# A nanobody interface on the GAIN-B domain of adhesion G protein-coupled receptor E3

The starting design is a 119-residue nanobody that sits against strands and neighbouring loops of the GAIN-B domain of human adhesion G protein-coupled receptor E3.

Target sequence: KVLKIQNDSVAIETQAITDNCSEERKTFNLNVQMNSMDIRCSDIIQGDTQGPSAIAFISYSSLGNIINATFFEEMDKKDQVYLNSQVVSAAIGPKRNVSLSKSVTLTFQHVKMTPSTKKVFCVYWKSTGQGSQWSRDGCFLIHVNKSHTMCNCSHLSSFAVLMALTSQE

Starting nanobody: QVQLQESGGGLVQAGGSLRLSCAASGFISSIINTGWYRQAPGKEREFVAAINPRGNTFYADSVKGRFTISRDNAKNTVYLQMNSLKPEDTAVYYCAAVVRYRDGDRLYWGQGTQVTVSS

Here is the predicted structure of the unmutated complex.
């Protein structure tokens, strides 16, 4: 069963996990605010064990104004990138032992229409004891066009697309 | 630089099959995925399929169930098996590689190979 909730700040889709992933190709597709997330049932759980009760995909209207491109710690040129997507999150719960063995696929609608030659960073929100930042580790660009970027990330976290201010040389 | 060479295009009747190959050479150590795009006359180039370093595959909705992407790591070659071809699949098919750099991920293109599906 699919449940959608939306207000001025957030949009959420949830889907229940009602079986044990017996179908090898079962995939959950969740959509909020022109962003989408795909995750294979088999990628959530290694083997046929208890799964989580629900999957959620969340999009935030204004969080990118707060956790923006200045939190990117890659390289010495932090001011040469900009955020070109909403911040989104993936969550699974509320209970059960959840083993994320593979990845989620995210398709983001760009905030600004951009040339396909822009340099792209698919990022996740990495939290440590010392602080938090946008990180590329475990996130990979799959494809990009003027309006959308598809990323594949091995995290259940918050995600975004950053882009370089200069085009691909 | 990464160089990509496509092969395997041609003319085929609707319902038929073709297999495209994309051999990568040059500076390939930073390729983080390889895939296929296509461009029909008068249309924008569109995503078809990709395969990433972890072996995960990704497909456009229009080709799911009909096309299969795979790789042969020993040959640095990616294949697109195209089955149940339709006239709408007629296009120039481009191999594309995403290369990871510190200053961003970038797309590189091959020269393209023509696929024509006749009815």
């Amino acid at each position: 069963k699919v449940l959608k909730i939306q207000n001025d700040s957030v949009a959420i889709e949830t889907q229940a996990i009602t079986d044990n992933c017996s179908e090898e190709r079962k995939t959950f597709n969740l959509n909020v605010q022109m962003n989408s997330m795909d995750i294979r049932c088999s990628d959530i759980i290694q083997g046929d064990t208890q799964g989580p009760s629900a999957i959620a995909f969340i999009s935030y209207s204004s969080l990118g104004n707060i956790i923006n491109a200045t939190f990117f710690e890659e390289m010495d040129k932090k001011d040469q990138v900009y955020l070109n997507s909403q911040v989104v999150s993936a969550a699974i719960g509320p209970k059960r032992n959840v083993s994320l063995s593979k990845s989620v696929t995210l398709t983001f609608q760009h905030v600004k229409m951009t040339p396909s030659t822009k340099k792209v960073f698919c990022v996740y929100w990495k939290s440590t004891g010392q602080g938090s930042q946008w990180s590329r580790d475990g996130c990979f660009l799959i494809h990009v066009n003027k309006s959308h970027t598809m990323c594949n990330c091995s995290h259940l976290s918050s995600f975004a697309v950053l882009m370089a201010l200069t085009s691909q040389e | 630089q990464v160089q990509l060479q496509e092969s395997g295009g041609g003319l085929v009747q609707a319902g038929g099959s073709l297999r495209l190959s994309c051999a990568a050479s040059g500076f390939i150590s930073s390729i983080i995925n390889t895939g296929w795009y296509r461009q029909a006359p008068g249309k924008e180039r569109e995503f078809v399929a990709a395969i990433n370093p972890r072996g995960n595959t990704f497909y456009a909705d229009s080709v799911k169930g009909r096309f299969t992407i795979s790789r042969d790591n020993a040959k640095n070659t990616v294949y697109l098996q195209m089955n149940s071809l339709k006239p709408e699949d007629t296009a120039v098919y481009y191999c594309a590689a995403v290369v990871r750099y510190r200053d961003g991920d970038r797309l590189y293109w091959g020269q393209g190979t023509q696929v024509t599906v006749s009815s």

Numbering is sequential along each chain. All structures, and all gains, losses and neutral effects, are computed rather than measured.

The binder's CDR1, CDR2 and framework cover the target strand from F140 to H143, and framework E44 forms a salt bridge with target K146. CDR3 lies against target L141 and two basic target residues, K119 and R136.

## CDR3 and the F140–H143 strand

Round 1 tests N33I/R102W/D103F/G104F. Binder N33 hydrogen-bonds to the backbone of target L141, the R102 backbone bonds to target R136, D103 pairs with target K119, and G104 only grazes the surface. The combination is a large predicted loss for binding. No reliable pose emerges, so the cause is uncertain, though trading polar contacts for hydrophobic bulk may contribute.

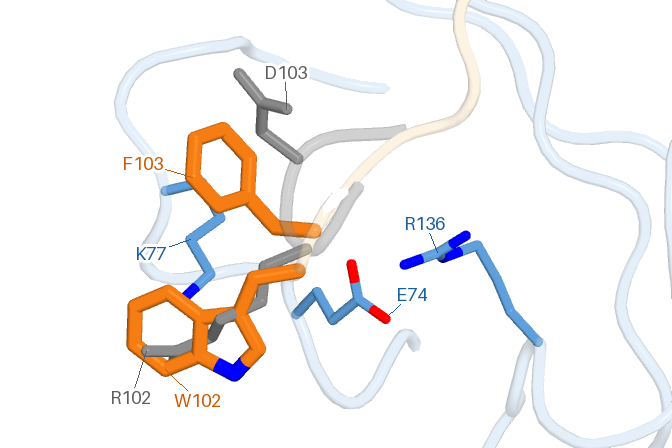
Binder swaps D103F/R102W near target E74, K77 and R136, with the old binder overlaid on the new pose, old side chains gray, new ones orange and target residues blue. Each close-up shows one of several predicted models, with close polar atoms joined by dashes; the discussion ignores those that don't recur across predictions.

Round 2 tests P53S/R100W/D105M/Y108N. Binder R100 bonds to the target backbone at R136 and C139, while D105 pairs with target R136 and bonds backbone to backbone with V120. Binder P53 and Y108 have no lasting contacts. Introducing these swaps brings a steep decline in predicted binding. The binder cannot be placed with confidence, perhaps because CDR3 loses polar anchors.

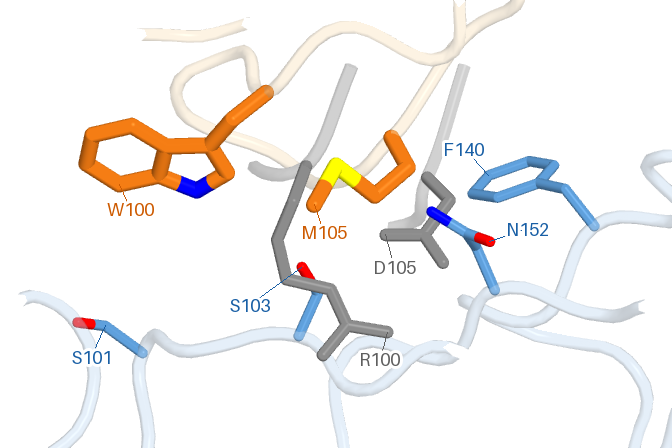
D105M/R100W with target S101, S103, F140 and N152, the old binder overlaid on the new pose.

Round 3 tests I32F/N33Y/R54L/R102Q. Binder I32 and N33 rest against target F140 and I142 respectively, R102 bonds through its backbone, and R54 has no steady partner. With these swaps in the binder, computed affinity falls sharply. The pose is unresolved, and crowding of the strand by the new CDR1 rings is only one possibility.

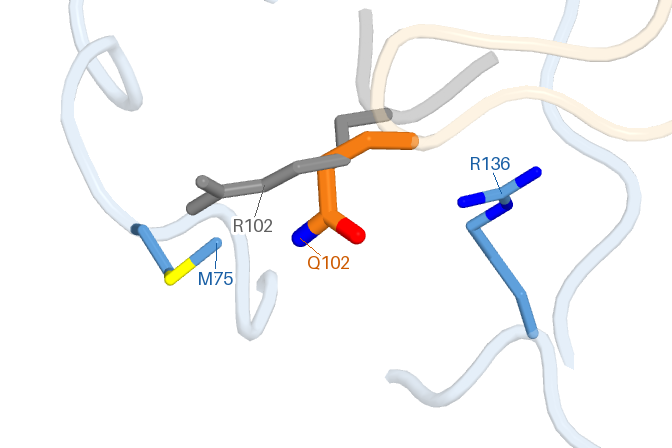
R102Q with target M75 and R136.

Round 4, N33L/R54E/R100F/G104W, changes binder N33 and R100, both bonded to target backbone, along with the free R54 and lightly touching G104. According to the model, the set likely diminishes binding greatly. It yields no dependable pose. Leucine and phenylalanine cannot make the original side-chain hydrogen bonds, but no swap can be singled out.

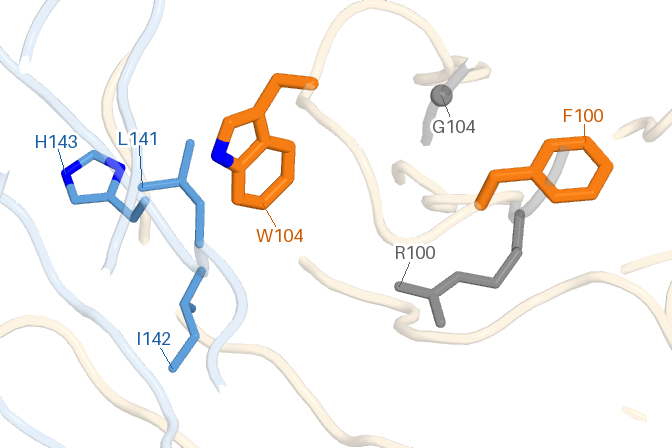
G104W/R100F with target L141, I142 and H143, the old binder overlaid on the new pose.

Round 5 tests N56T/V98I. Binder N56 brushes target K102, S103 and N152, and V98 lies against target L141. Next to the best design so far, still the starting one, the variant is predicted to bind worse. Binder I98 also reaches target I142, and the N33 hydrogen bond moves from target L141 to I142. This suggests a shifted fit, to which either swap could contribute.

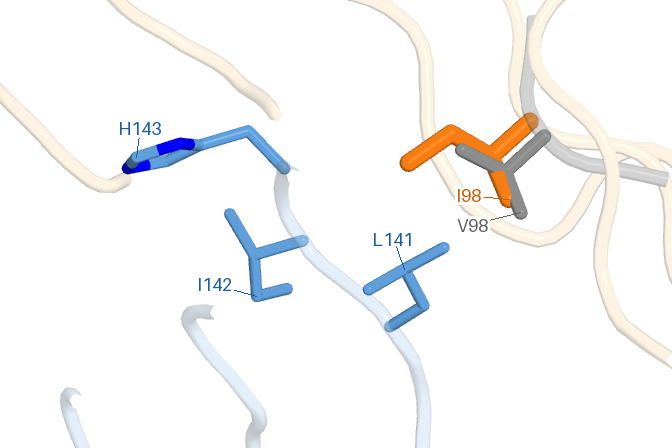
V98I with target L141, I142 and H143.

Round 6 makes the single swap N33T, where asparagine bonds to target L141 and touches I142. The swap is essentially binding-neutral in the prediction and is not kept. Threonine, also small and polar, preserves both contacts, which probably explains the tolerance.

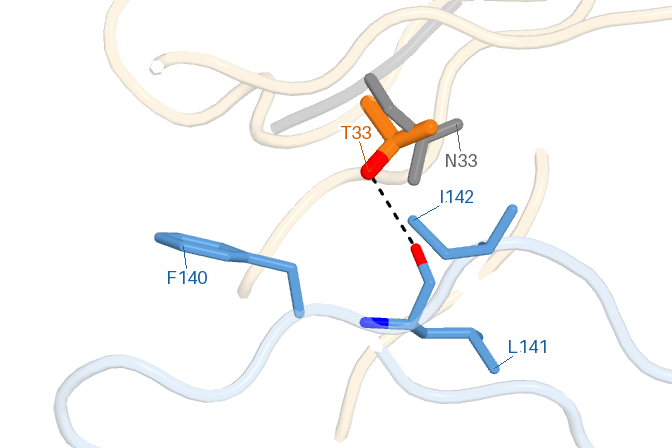
N33T with target F140, L141 and I142.

## CDR3 beside target K119 and R136

Round 7 tests N56T/Y101W/R102Y/G104D. Binder Y101 and R102 bond through their backbones to target R136, while N56 and G104 make only glancing contact. Introducing the set gives a decline in modelled binding. Binder D104 now presses against target K119 and F121, but W101 loses its contact and D105 loses its backbone bond to target V120. The loop seems to be seated less well.

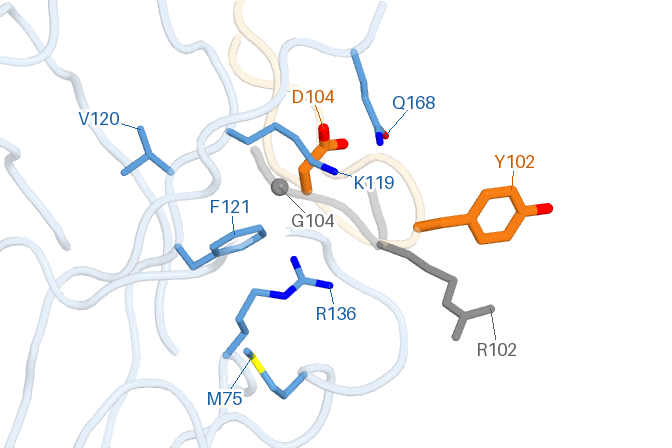
G104D/R102Y with target residues including K119, V120, F121 and R136.

Round 8 tests N56S/V98L/R102M/R106Q. Binder N56 is peripheral, V98 touches target L141, R102 bonds to target R136, and R106 lies against the like-charged target K119. When these swaps enter the binder, expected affinity drops steeply. No trustworthy pose is available to explain why.

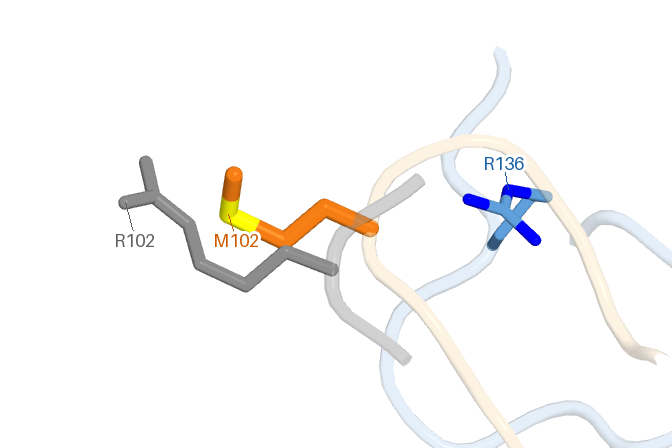
R102M with target R136, the old binder overlaid on the new pose.

Round 9, R54D/R106E, reverses the charges of binder R54, which has no steady contact, and R106, beside target K119. The model indicates that the pair likely enhances binding, and both swaps are carried forward. Binder E106 forms a salt bridge with target K119, while D54 stays free. Replacing repulsion with attraction is the plausible reason, although neither swap is tested alone.

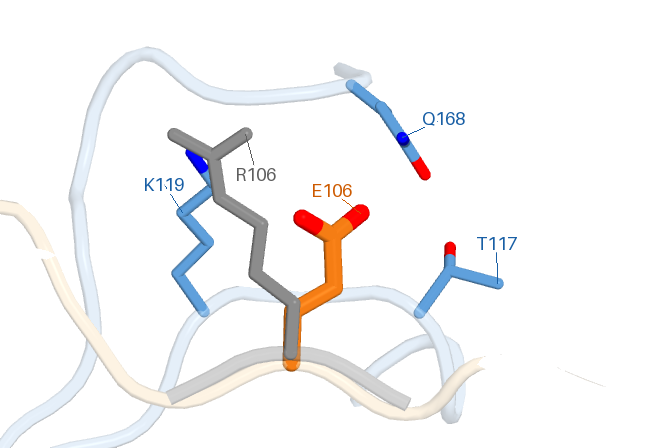
R106E with target T117, K119 and Q168.

## The target surface from F140 to N152

Round 10 tests N52K, at a CDR2 asparagine that only skims target N152. Compared with the best design so far, the variant is predicted to bind better, and the swap is kept. Binder K52 lies across target F140 and I142 and hydrogen-bonds to N152. Lysine appears to suit this spot because its long aliphatic stem covers hydrophobic surface while its tip reaches a polar partner.

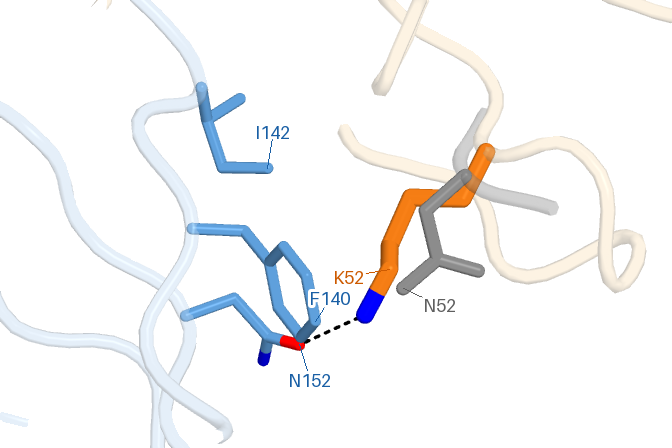
N52K with target F140, I142 and N152.

Round 11 tests V98I alone, at the binder valine touching target L141. The swap is about neutral for computed binding and is not retained. Binder I98 gains contact with target I142 as binder N33 and F47 lose it, so the extra methyl group may simply redistribute packing.

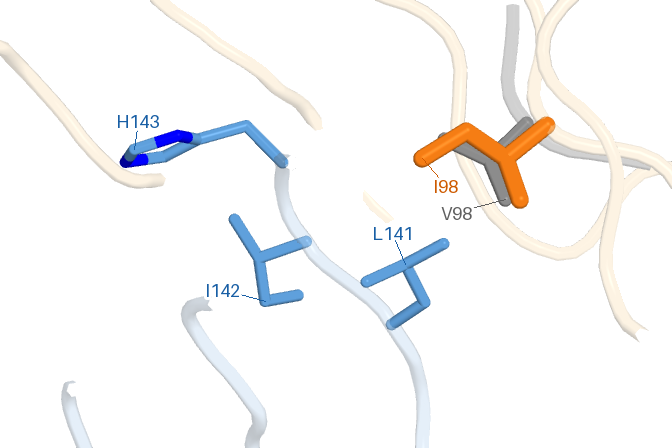
V98I with target L141, I142 and H143.

Round 12 tests G55S, at a CDR2 glycine with no persistent target contact. Introducing it produces no real shift in predicted binding, and glycine stays. Serine finds no partner either, consistent with a position outside the interface.

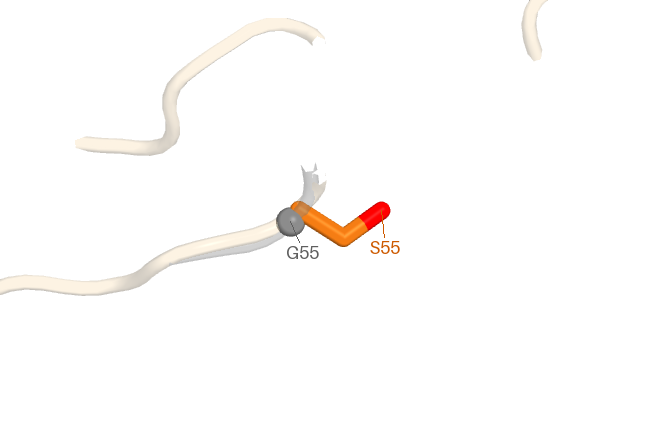
G55S, with no target residue close enough to draw.

## CDR2 and CDR3 contacts with N152, K119 and R136

Round 13 tests F58Y/R102Y/D103G/E106Y. Binder F58 covers target T105, I142 and N152, R102 bonds to target R136, and D103 and E106 both pair with target K119. With these swaps in place, modelled affinity falls a long way. Binder Y58 and Y102 add hydrogen bonds to target N152 and the M75 backbone, but the salt bridges to K119 vanish. Lost charge pairing and a more flexible CDR3 may together outweigh the additions.

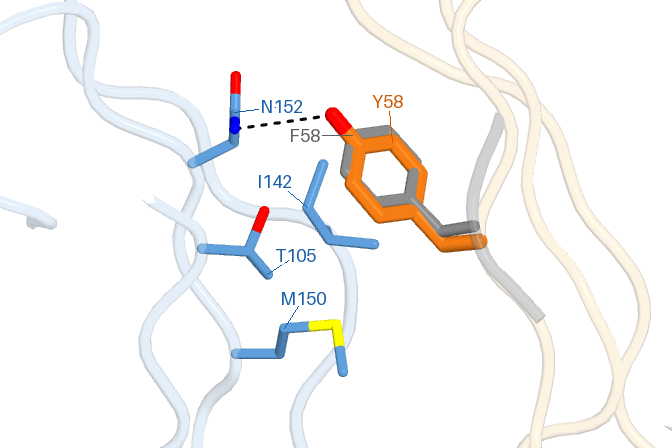
F58Y with target T105, I142, M150 and N152.

Round 14 tests R100F/Y101W/D103E/E106Q. Binder R100 bonds to target C139 but sits near the positive R136, Y101 bonds to that same arginine, and D103 and E106 pair with target K119. By the model's estimate, the set likely has little effect on binding, and it is not adopted. Binder E103 and Q106 touch K119 without salt bridges, and Q106 bonds to the target T117 backbone. Binder F100 meets target R136 without repulsion, which may compensate. The K119 salt bridges therefore do not appear indispensable.

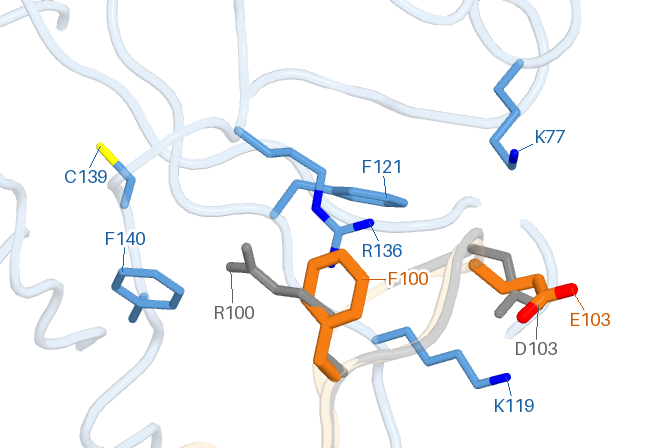
D103E/R100F with target residues including K119, R136 and C139.

Round 15 tests N33T/N56T/Y101F/D103S. Binder N33 and Y101 bond to target L141 and R136 respectively, N56 is marginal, and D103 pairs with target K119. Against the best design so far, the variant is predicted to bind slightly better, and all its swaps are kept. Binder T33 and F101 preserve the old bonds, T56 remains marginal, S103 hydrogen-bonds to target K119, and R102 loses its backbone bond. These contacts do not clearly explain the small gain.

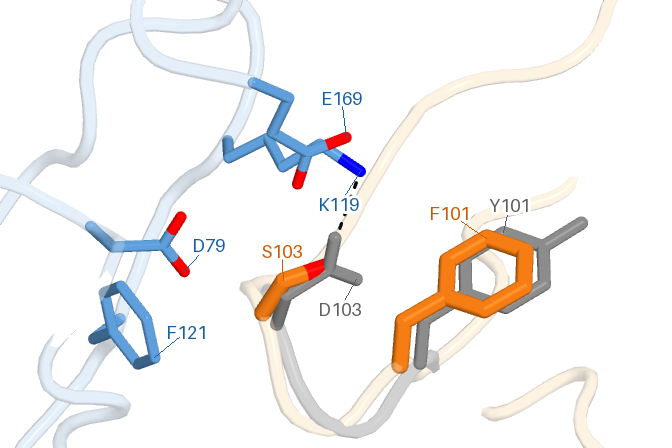
D103S/Y101F with target D79, K119, F121 and E169.

Round 16 tests K52Y/F101R. Binder K52 spans target F140, I142 and N152, and the F101 backbone bonds to target R136. The pair is a large loss for predicted binding. Binder Y52 still touches target F140 and N152 but lacks the hydrogen bond and the I142 contact, and binder E44 and E106 lose their salt bridges. Binder R101 keeps the backbone bond. A poorly fitting ring, added positive charge near target R136, or both could be responsible.

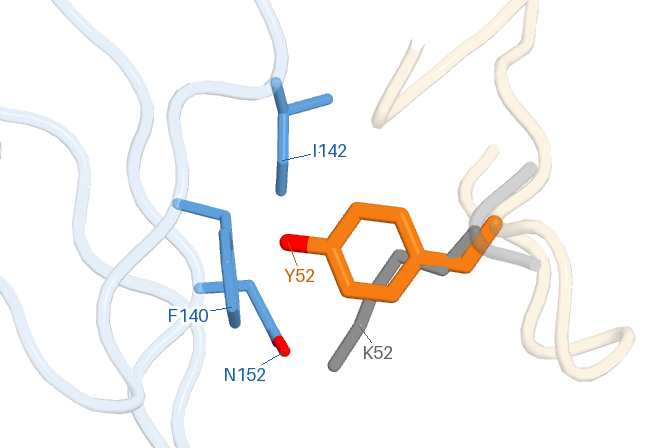
K52Y with target F140, I142 and N152.

## The whole interface

The best design overall comes from round 15 and carries N33T/N52K/R54D/N56T/Y101F/D103S/R106E. It is predicted to bind far better than the starting design, with a confidently modelled interface.

Final nanobody: QVQLQESGGGLVQAGGSLRLSCAASGFISSIITTGWYRQAPGKEREFVAAIKPDGTTFYADSVKGRFTISRDNAKNTVYLQMNSLKPEDTAVYYCAAVVRFRSGDELYWGQGTQVTVSS

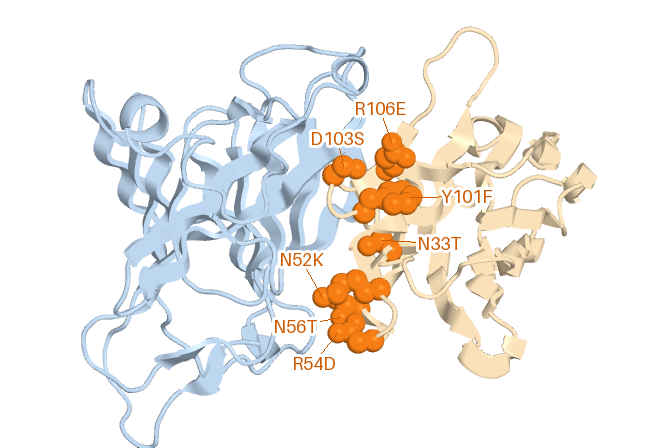
The final complex, with the target pale blue, the binder pale orange and side chains that differ from the start as orange spheres.

The predictions favor hydrophobic cover over target F140 to H143, supplied by binder I32, Y37, F47, F58 and V98. Within that patch they favor a small polar residue at binder position 33, asparagine or threonine, to bond to the target L141 backbone. They also favor lysine at 52, reaching across to target N152, the only gain traced to a single swap.

Near the target's basic residues, acidic or neutral polar partners are generally preferred: binder E106 and S103 face K119, D105 faces R136, and E44 faces K146. Binder R100 bonds to the target C139 backbone, though phenylalanine is tolerated there in one combination, and the aromatic residue at 101 bonds through its own backbone.

The predictions argue against positive charge facing target K119. Less certainly, since the evidence comes from combined swaps, they disfavor hydrophobic or bulky residues at binder position 33, a ring at 52, and replacement of G104 or D105.